Engineer: The target is a Methylobacterium protein of unassigned function.

Target sequence: MNEMIAQPSPSSDPARLALTESALAAADGLWRAEMLRNYGPDGVLSYAYAPEGQGGLGTLLRRTYEARRIAIALWRQERRRG

Starting nanobody sequence: EVQLVESGGGVVQPGGSLRLSCAASGFTFSNSIMFWYRQAAGIERELIAAIFSGGQFGYVDSVKGRFTISRDNSENTMYLQMNSLRAEDTGLYYCARLRAGGDYSEESVSNKSWGQGTLVTVSS

This is the structural model for those sequences.
């Protein structure tokens, strides 16, 4: 069930898609850094789609996971419009 | 030192509005992803909204259409405009950060990750 709903920018700014791509790159990088820190060099390959990639409540890994989920949603929404 | 100070909480009737502020210092605010969390009695803190350094933002389903997150990088301050408040919105509201780049791990996991919170009470 969806727990996260991205809301697009209300502006007709022509750079909206590029901004969402930048946000996704930043959030993905942070999540990958936490995956490396928690699980070592193979963490993403091993756990990207497993519960371990979500992190426990209140952890830094969970915060990066949450940021990444929002960034993906924003990016998907802008892609559909453009 | 990293500091996050929440303010703007109070007592409001159902259907009312409040505007929360998160004043930040000790880090590069403009490079940070900022979050609002809330904590009701007996429940763990839960994410409610996030705003990225470029201004893009998202919310959880329970607050969609009622809450608006924003940031003012010149004032190092993030805001949460809460409209159409309900009793279930009662709780302590906290801001949090993730900094992109730099000394990521130390500042991100410091004892300063959470502020004291600001209390929102929605009651008739």
């Amino acid at each position: 069930m969806n727990e996260m709903i991205a809301q697009p920018s209300p502006s007709s700014d022509p750079a909206r898609l590029a901004l969402t791509e930048s946000a996704l790159a930043a959030a993905d990088g942070l999540w990958r850094a936490e995956m490396l820190r928690n699980y070592g060099p193979d963490g993403v390959l091993s756990y990207a789609y497993a519960p371990e990639g979500q992190g426990g409540l209140g952890t830094l890994l969970r915060r990066t996971y949450e940021a990444r989920r929002i960034a993906i949603a924003l990016w998907r929404q802008e892609r559909r419009r453009g | 030192e990293v500091q996050l100070v929440e303010s703007g909480g109070g007592v409001v009737q159902p259907g009312g509005s409040l505007r929360l502020s998160c004043a930040a210092s000790g880090f590069t605010f403009s490079n940070s992803i900022m979050f609002w969390y809330r904590q009701a009695a007996g429940i763990e803190r839960e994410l409610i909204a996030a705003i990225f350094s470029g201004g893009q933002f998202g919310y959880v389903d329970s607050v969609k259409g009622r809450f608006t997150i924003s940031r003012d990088n010149s004032e190092n301050t993030m805001y949460l405009q809460m409209n159409s408040l309900r009793a279930e919105d009662t709780g302590l509201y906290y801001c949090a950060r993730l900094r992109a780049g730099g000394d990521y791990s130390e500042e991100s996991v410091s004892n300063k990750s959470w502020g004291q919170g600001t209390l929102v009470t929605v009651s008739s």

Analyst: All structures and binding effects here are computed predictions, not measurements.

Engineer: Round one swaps the binder's Gly58 to Met, numbering each chain sequentially. This CDR2 glycine grazes target Ile70. Is predicted binding stronger or weaker?

Analyst: Much weaker, and the variant has no reliable bound pose. Glycine has no side chain, so methionine may need room that isn't available this close to the target helix. The start remains the parent sequence.

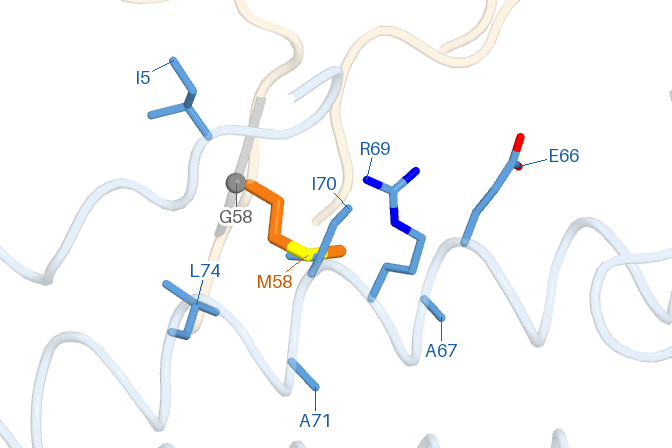
Gly58 to Met overlaid on the parent pose, with the old residue gray, the new one orange and target residues, including Glu66, Ile70 and Leu74, blue. Here and below, any dashes link polar atoms that lie close in one sampled model; the text follows the consensus of the predictions, so the two can differ.

Engineer: Round two pairs Gly58 to Ala with Leu98 to Thr. The glycine skims target Ile70, while Leu98 in CDR3 rests against target Leu30, Arg63 and Thr64. Does the pair enhance modelled binding?

Analyst: No, it reduces it sharply, leaving no dependable pose. Alanine may crowd the helix, or the shorter, more polar threonine may lose leucine's packing. This round can't separate them.

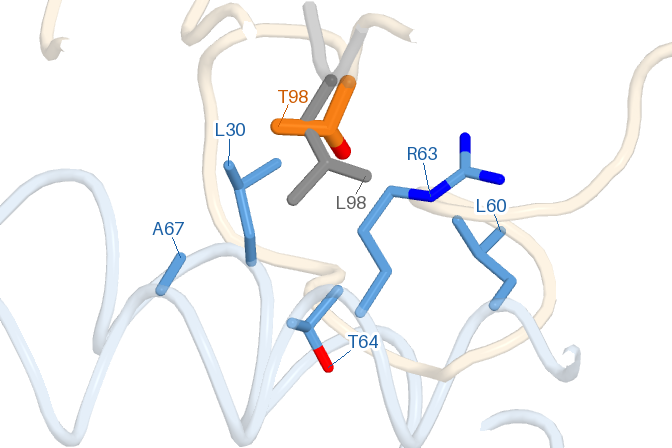
Leu98 to Thr overlaid on the parent pose, near target Leu30, Arg63 and Thr64.

Engineer: Round three is Phe35 to Tyr in CDR1, where the ring lies against target Arg63 and Ala67. How well is this variant expected to bind?

Analyst: Probably far less well than the parent sequence. Its placement is uncertain, but the added hydroxyl may be hard to accommodate against the helix.

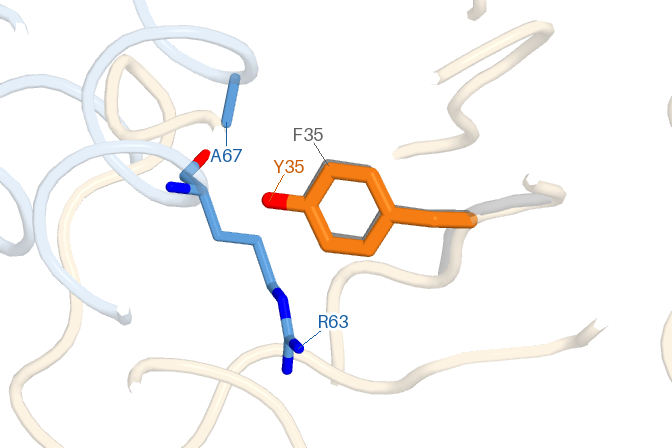
Phe35 to Tyr overlaid on the parent pose, beside target Arg63 and Ala67.

Engineer: Round four introduces Gly54 to Ile, at a CDR2 position that brushes target Leu19. What happens to binding?

Analyst: It is predicted to decrease, with no convincing pose. A branched side chain might crowd the target or disfavor a loop shape that glycine allows.

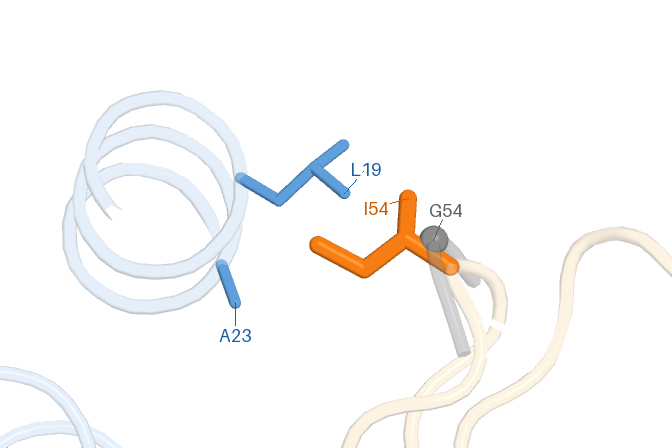
Gly54 to Ile, with target Leu19 and Ala23.

Engineer: Round five combines Phe52 to Ile and Tyr104 to Asn. Phe52 in CDR2 nestles among target Ala23, Ala67, Ile70, Ala71 and Leu74, and Tyr104 in CDR3 leans on target Leu60. Is this a stronger or a weaker candidate?

Analyst: Much weaker, the prediction suggests, and no clear pose emerges. Isoleucine may fail to fill the nonpolar patch that the ring covers, though either swap could be responsible.

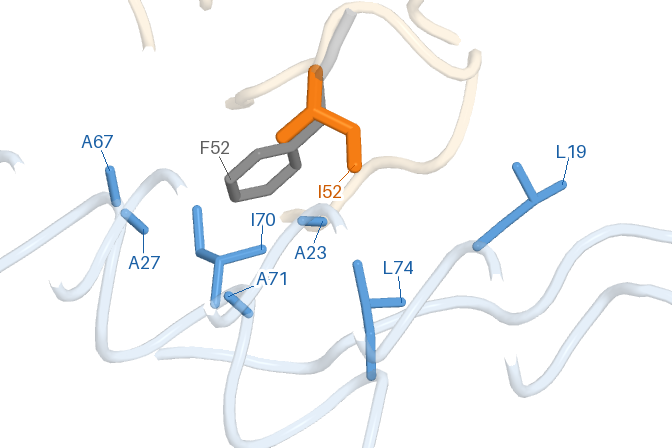
Phe52 to Ile overlaid on the parent pose, among target Ala23, Ala67, Ile70, Ala71 and Leu74.

Engineer: Round six is Gly58 to Val, again at the light contact with target Ile70. Which word fits the prediction, stronger or weaker?

Analyst: Weaker, by a wide margin, and without a trustworthy pose. Valine is smaller than methionine yet also fails, suggesting very little space or a backbone that needs glycine. The parent sequence is still the start.

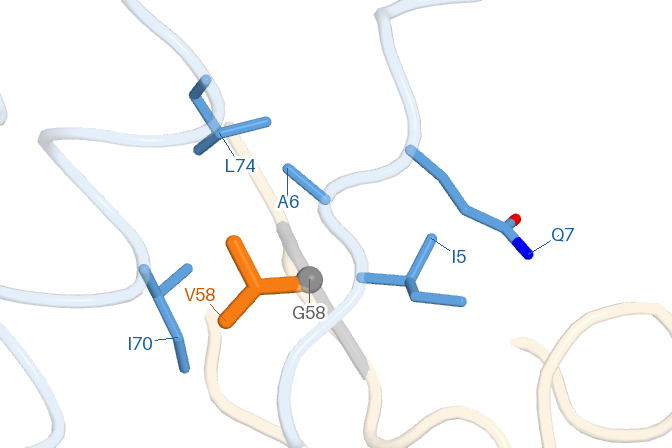
Gly58 to Val overlaid on the parent pose, near target Ile70 and Leu74.

Engineer: Round seven brings Gln56 to Ile and Val109 to Asp. Gln56 in CDR2 sits against target Leu19 and hydrogen-bonds to its backbone. Val109 in CDR3 has no lasting target contact. Do they enhance predicted binding?

Analyst: Yes, greatly, and both enter the parent sequence. The pose shifts, and Ile56 trades the hydrogen bond for packing against target Leu19, Thr20 and Leu74, while Asp109 makes no consistent contact. A hydrophobic side chain between two leucines is a plausible explanation, but neither swap is tested alone.

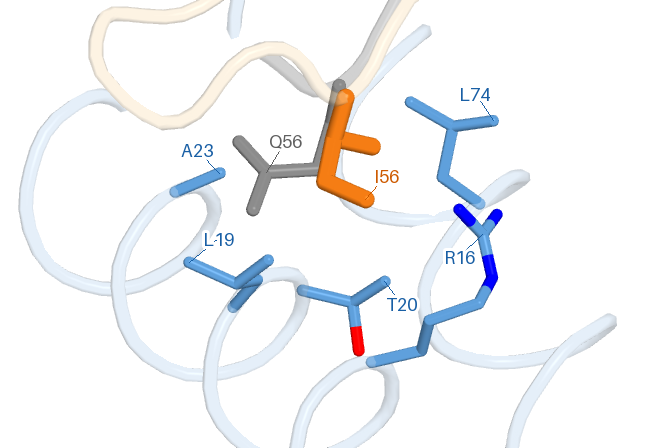
Gln56 to Ile, with target Arg16, Leu19, Thr20 and Leu74.

Engineer: Round eight changes the binder's Leu98 to Asn, where leucine contacts target Leu30, Arg63 and Thr64. How well does it bind in the model?

Analyst: Probably much less well. Asn98 stays against target Arg63 and hydrogen-bonds to its backbone, but loses Leu30 and Thr64. That bond apparently can't replace the nonpolar packing. The binder's Asp109 also comes near target Glu34, and their negative charges may repel.

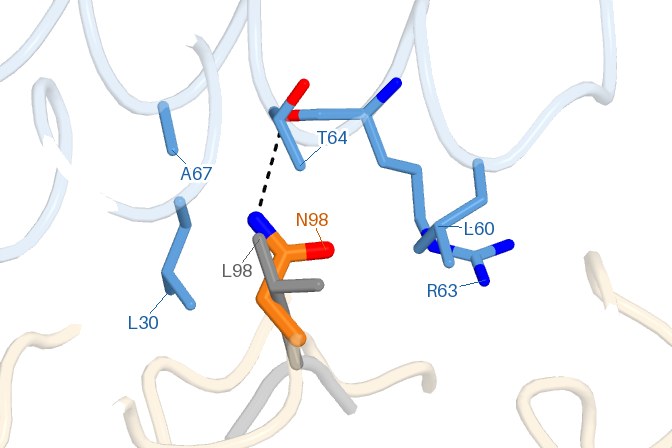
Leu98 to Asn, with target Leu30, Arg63 and Thr64.

Engineer: Round nine introduces Tyr104 to Ser. In the current parent sequence, this tyrosine only skims target Leu30 and Glu34. What happens to predicted binding?

Analyst: It stays about level, and the swap isn't kept. Ser104 has no persistent target contact, so the ring seems to contribute little in this pose.

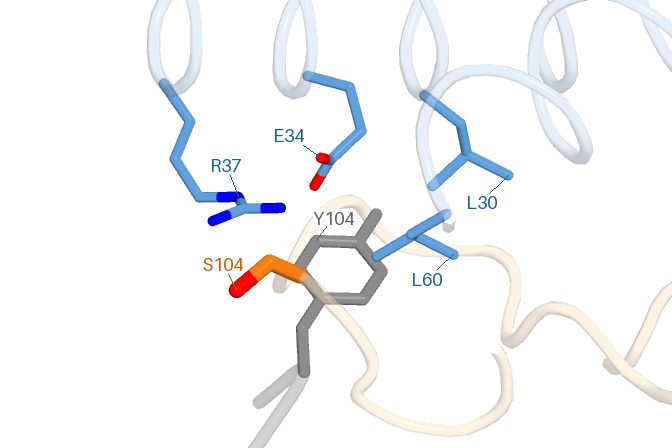
Tyr104 to Ser, with target Leu30, Glu34, Arg37 and Leu60.

Engineer: Round ten is Phe57 to Ala in CDR2, where the phenylalanine just reaches target Leu74. Would that make a stronger or a weaker candidate?

Analyst: Stronger, by the prediction, so Ala57 joins the parent sequence. It touches target Leu74 just as lightly, so the contacts don't explain the gain. Perhaps removing a bulky ring helps the loop settle.

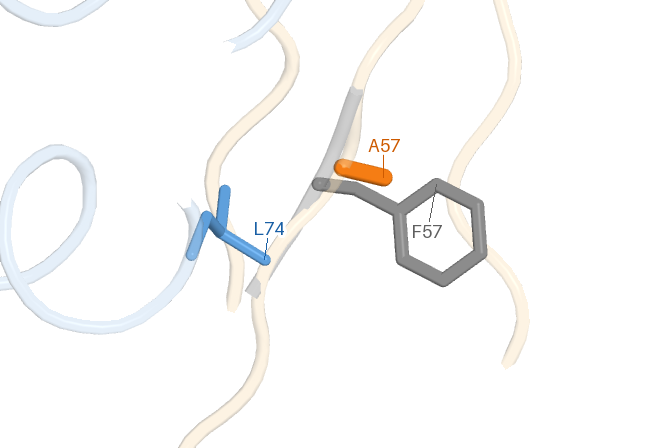
Phe57 to Ala, beside target Leu74.

Engineer: Round eleven repeats Phe35 to Tyr on this newer parent sequence, with the ring still against target Arg63 and Ala67. Is computed binding stronger or weaker?

Analyst: Weaker, so Phe35 stays. Tyr35 keeps both contacts and adds a hydrogen bond to the backbone of target Arg63, while the binder's Phe52 gains contact with target Ala67. Extra contacts don't account for a loss, but stripping water from the hydroxyl may cost more than the bond returns. That would fit round three too.

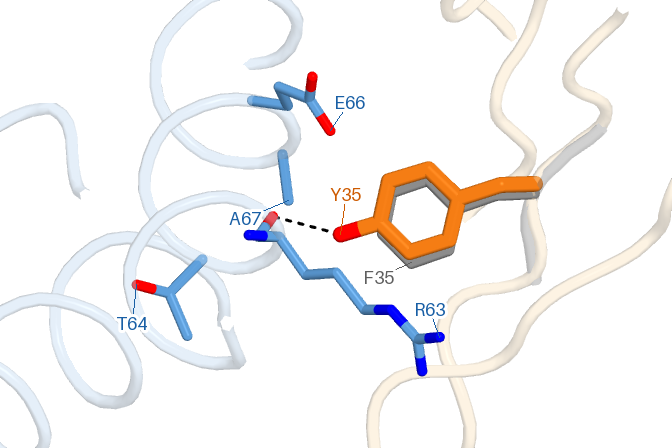
Phe35 to Tyr, with target Arg63, Thr64, Glu66 and Ala67.

Engineer: Round twelve swaps the binder's Phe52 to Tyr. That ring now covers target Ala23, Ile70, Ala71 and Leu74. Does the hydroxyl enhance binding?

Analyst: No, predicted binding is essentially unaltered, and Phe52 is retained. Tyr52 preserves the packing and hydrogen-bonds to the backbone at target Ala67 and Ala71. Those bonds may only just repay the cost of burying a polar group.

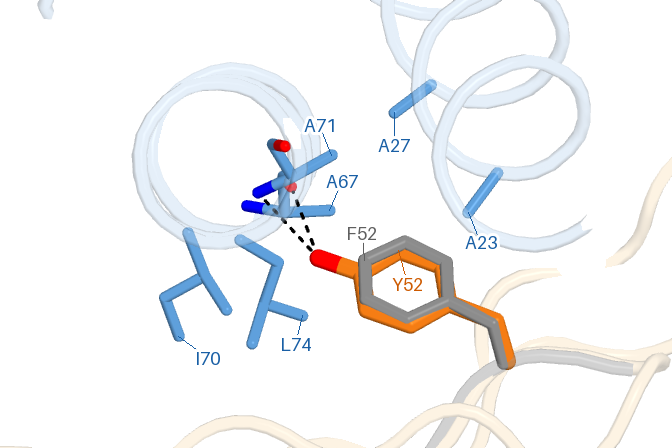
Phe52 to Tyr, among target Ala23, Ala67, Ile70, Ala71 and Leu74.

Engineer: Round thirteen revisits Gly58 to Val, with the binder's glycine now brushing both Ile70 and Leu74 of the target. How well is it expected to bind?

Analyst: Probably far less well, and again it can't be placed with confidence. The apparent need for glycine survives the changes at the neighboring binder positions.

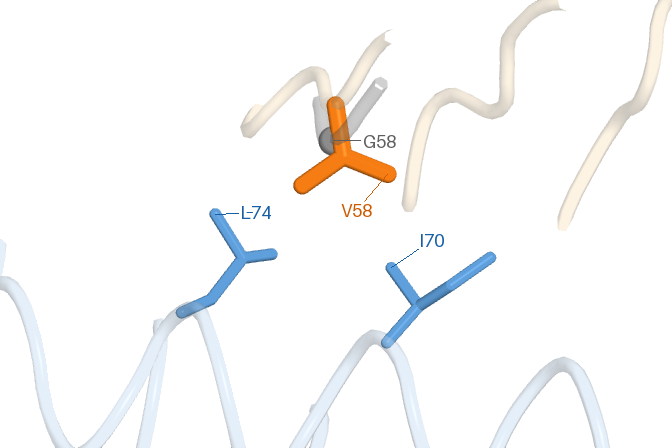
Gly58 to Val, beside target Ile70 and Leu74.

Engineer: Round fourteen introduces Ile56 to Leu and Ala96 to Trp. Ile56 meets target Leu19, Thr20 and Leu74, and Ala96 in CDR3 grazes target Arg63. What happens to modelled binding?

Analyst: It falls steeply. Leu56 keeps the same partners, and Trp96 presses against target Arg63, but the binder's Phe35 and Leu98 both lose their packing with that arginine. The large indole may displace them, although a cost from Leu56 can't be excluded.

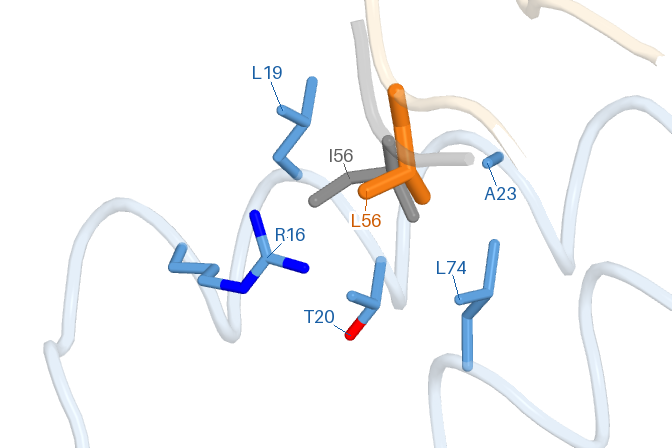
Ile56 to Leu, with target Leu19, Thr20 and Leu74.

Engineer: Round fifteen is Arg97 to Tyr in CDR3. Arg97 hydrogen-bonds through its backbone to target Arg63. Is the variant a stronger or a weaker candidate?

Analyst: Stronger, it seems from the prediction, and Tyr97 is carried forward. The backbone bond is unchanged, so the contacts offer no explanation. Removing a positive charge in the neighborhood of target Arg63 might help, as might a change in the loop's preferred shape.

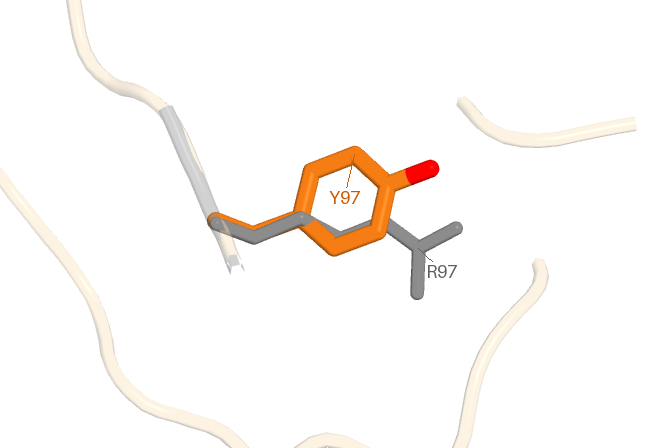
Arg97 to Tyr, with no target residue near enough to be drawn.

Engineer: Round sixteen pairs Leu98 to Phe with Ser108 to Asn, both in CDR3. Leu98 fits among target Leu30, Leu60, Arg63 and Thr64, and Ser108 lightly touches target Arg37. Is predicted binding stronger or weaker?

Analyst: Much weaker, so neither is kept. Phe98 reaches the same target residues, and Asn108 brushes target Leu60 instead. The contacts reveal little. A rigid ring may fit less well than leucine, but the two swaps aren't separated.

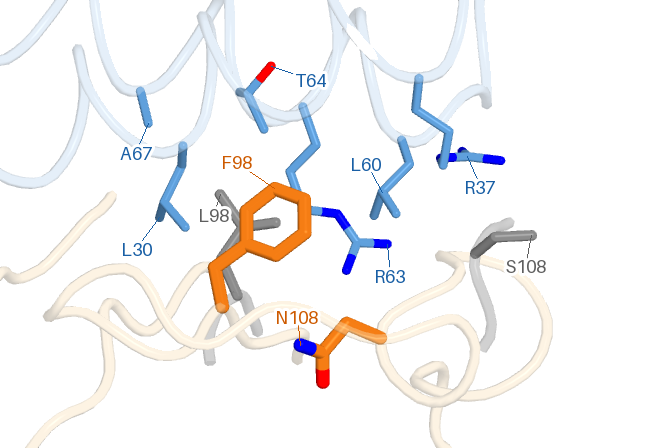
Leu98 to Phe and Ser108 to Asn, with target Leu30, Arg37, Leu60, Arg63 and Thr64.

Engineer: Which design ranks best overall?

Analyst: The one carrying Gln56 to Ile, Phe57 to Ala, Arg97 to Tyr and Val109 to Asp. It is predicted to bind far better than the start, with a confidently modelled interface.

Its sequence is: EVQLVESGGGVVQPGGSLRLSCAASGFTFSNSIMFWYRQAAGIERELIAAIFSGGIAGYVDSVKGRFTISRDNSENTMYLQMNSLRAEDTGLYYCAYLRAGGDYSEESDSNKSWGQGTLVTVSS

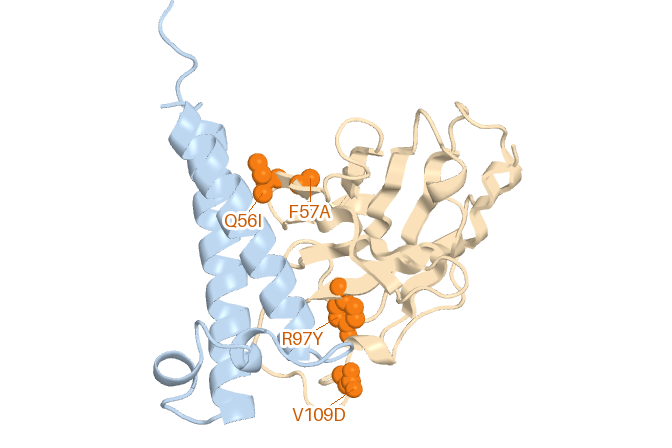
The whole final complex, with the target pale blue, the binder pale orange and the side chains that differ from the start as orange spheres.

Engineer: What does this target want from a binder?

Analyst: The predictions favor well-fitted nonpolar side chains against its helices. In CDR2, that means an aromatic ring at 52, Phe or Tyr, over target Ala23, Ile70 and Ala71. Ile56, favored together with Asp109, lies against target Arg16, Leu19 and Thr20 in the best design. Around target Arg63, the preferred binder residues are Phe35 and Leu98, with the leucine also reaching target Leu30, Leu60 and Thr64.

The binder's framework contributes contacts too, though none is varied: Tyr37 hydrogen-bonds to target Glu66, Leu47 rests on target Glu66 and Ile70, and Glu44 meets target Leu57. Elsewhere in the binder, Ala57 and Tyr97 are favored without new contacts of their own, and position 104 tolerates serine.

The predictions argue for keeping the binder's glycines at 54 and especially 58, and for avoiding a hydroxyl on the ring at 35, a small polar residue at 98 and probably bulk at 96. An added hydrogen bond at 35, 52 or 98 brings no predicted gain, so preserving the nonpolar fit comes first.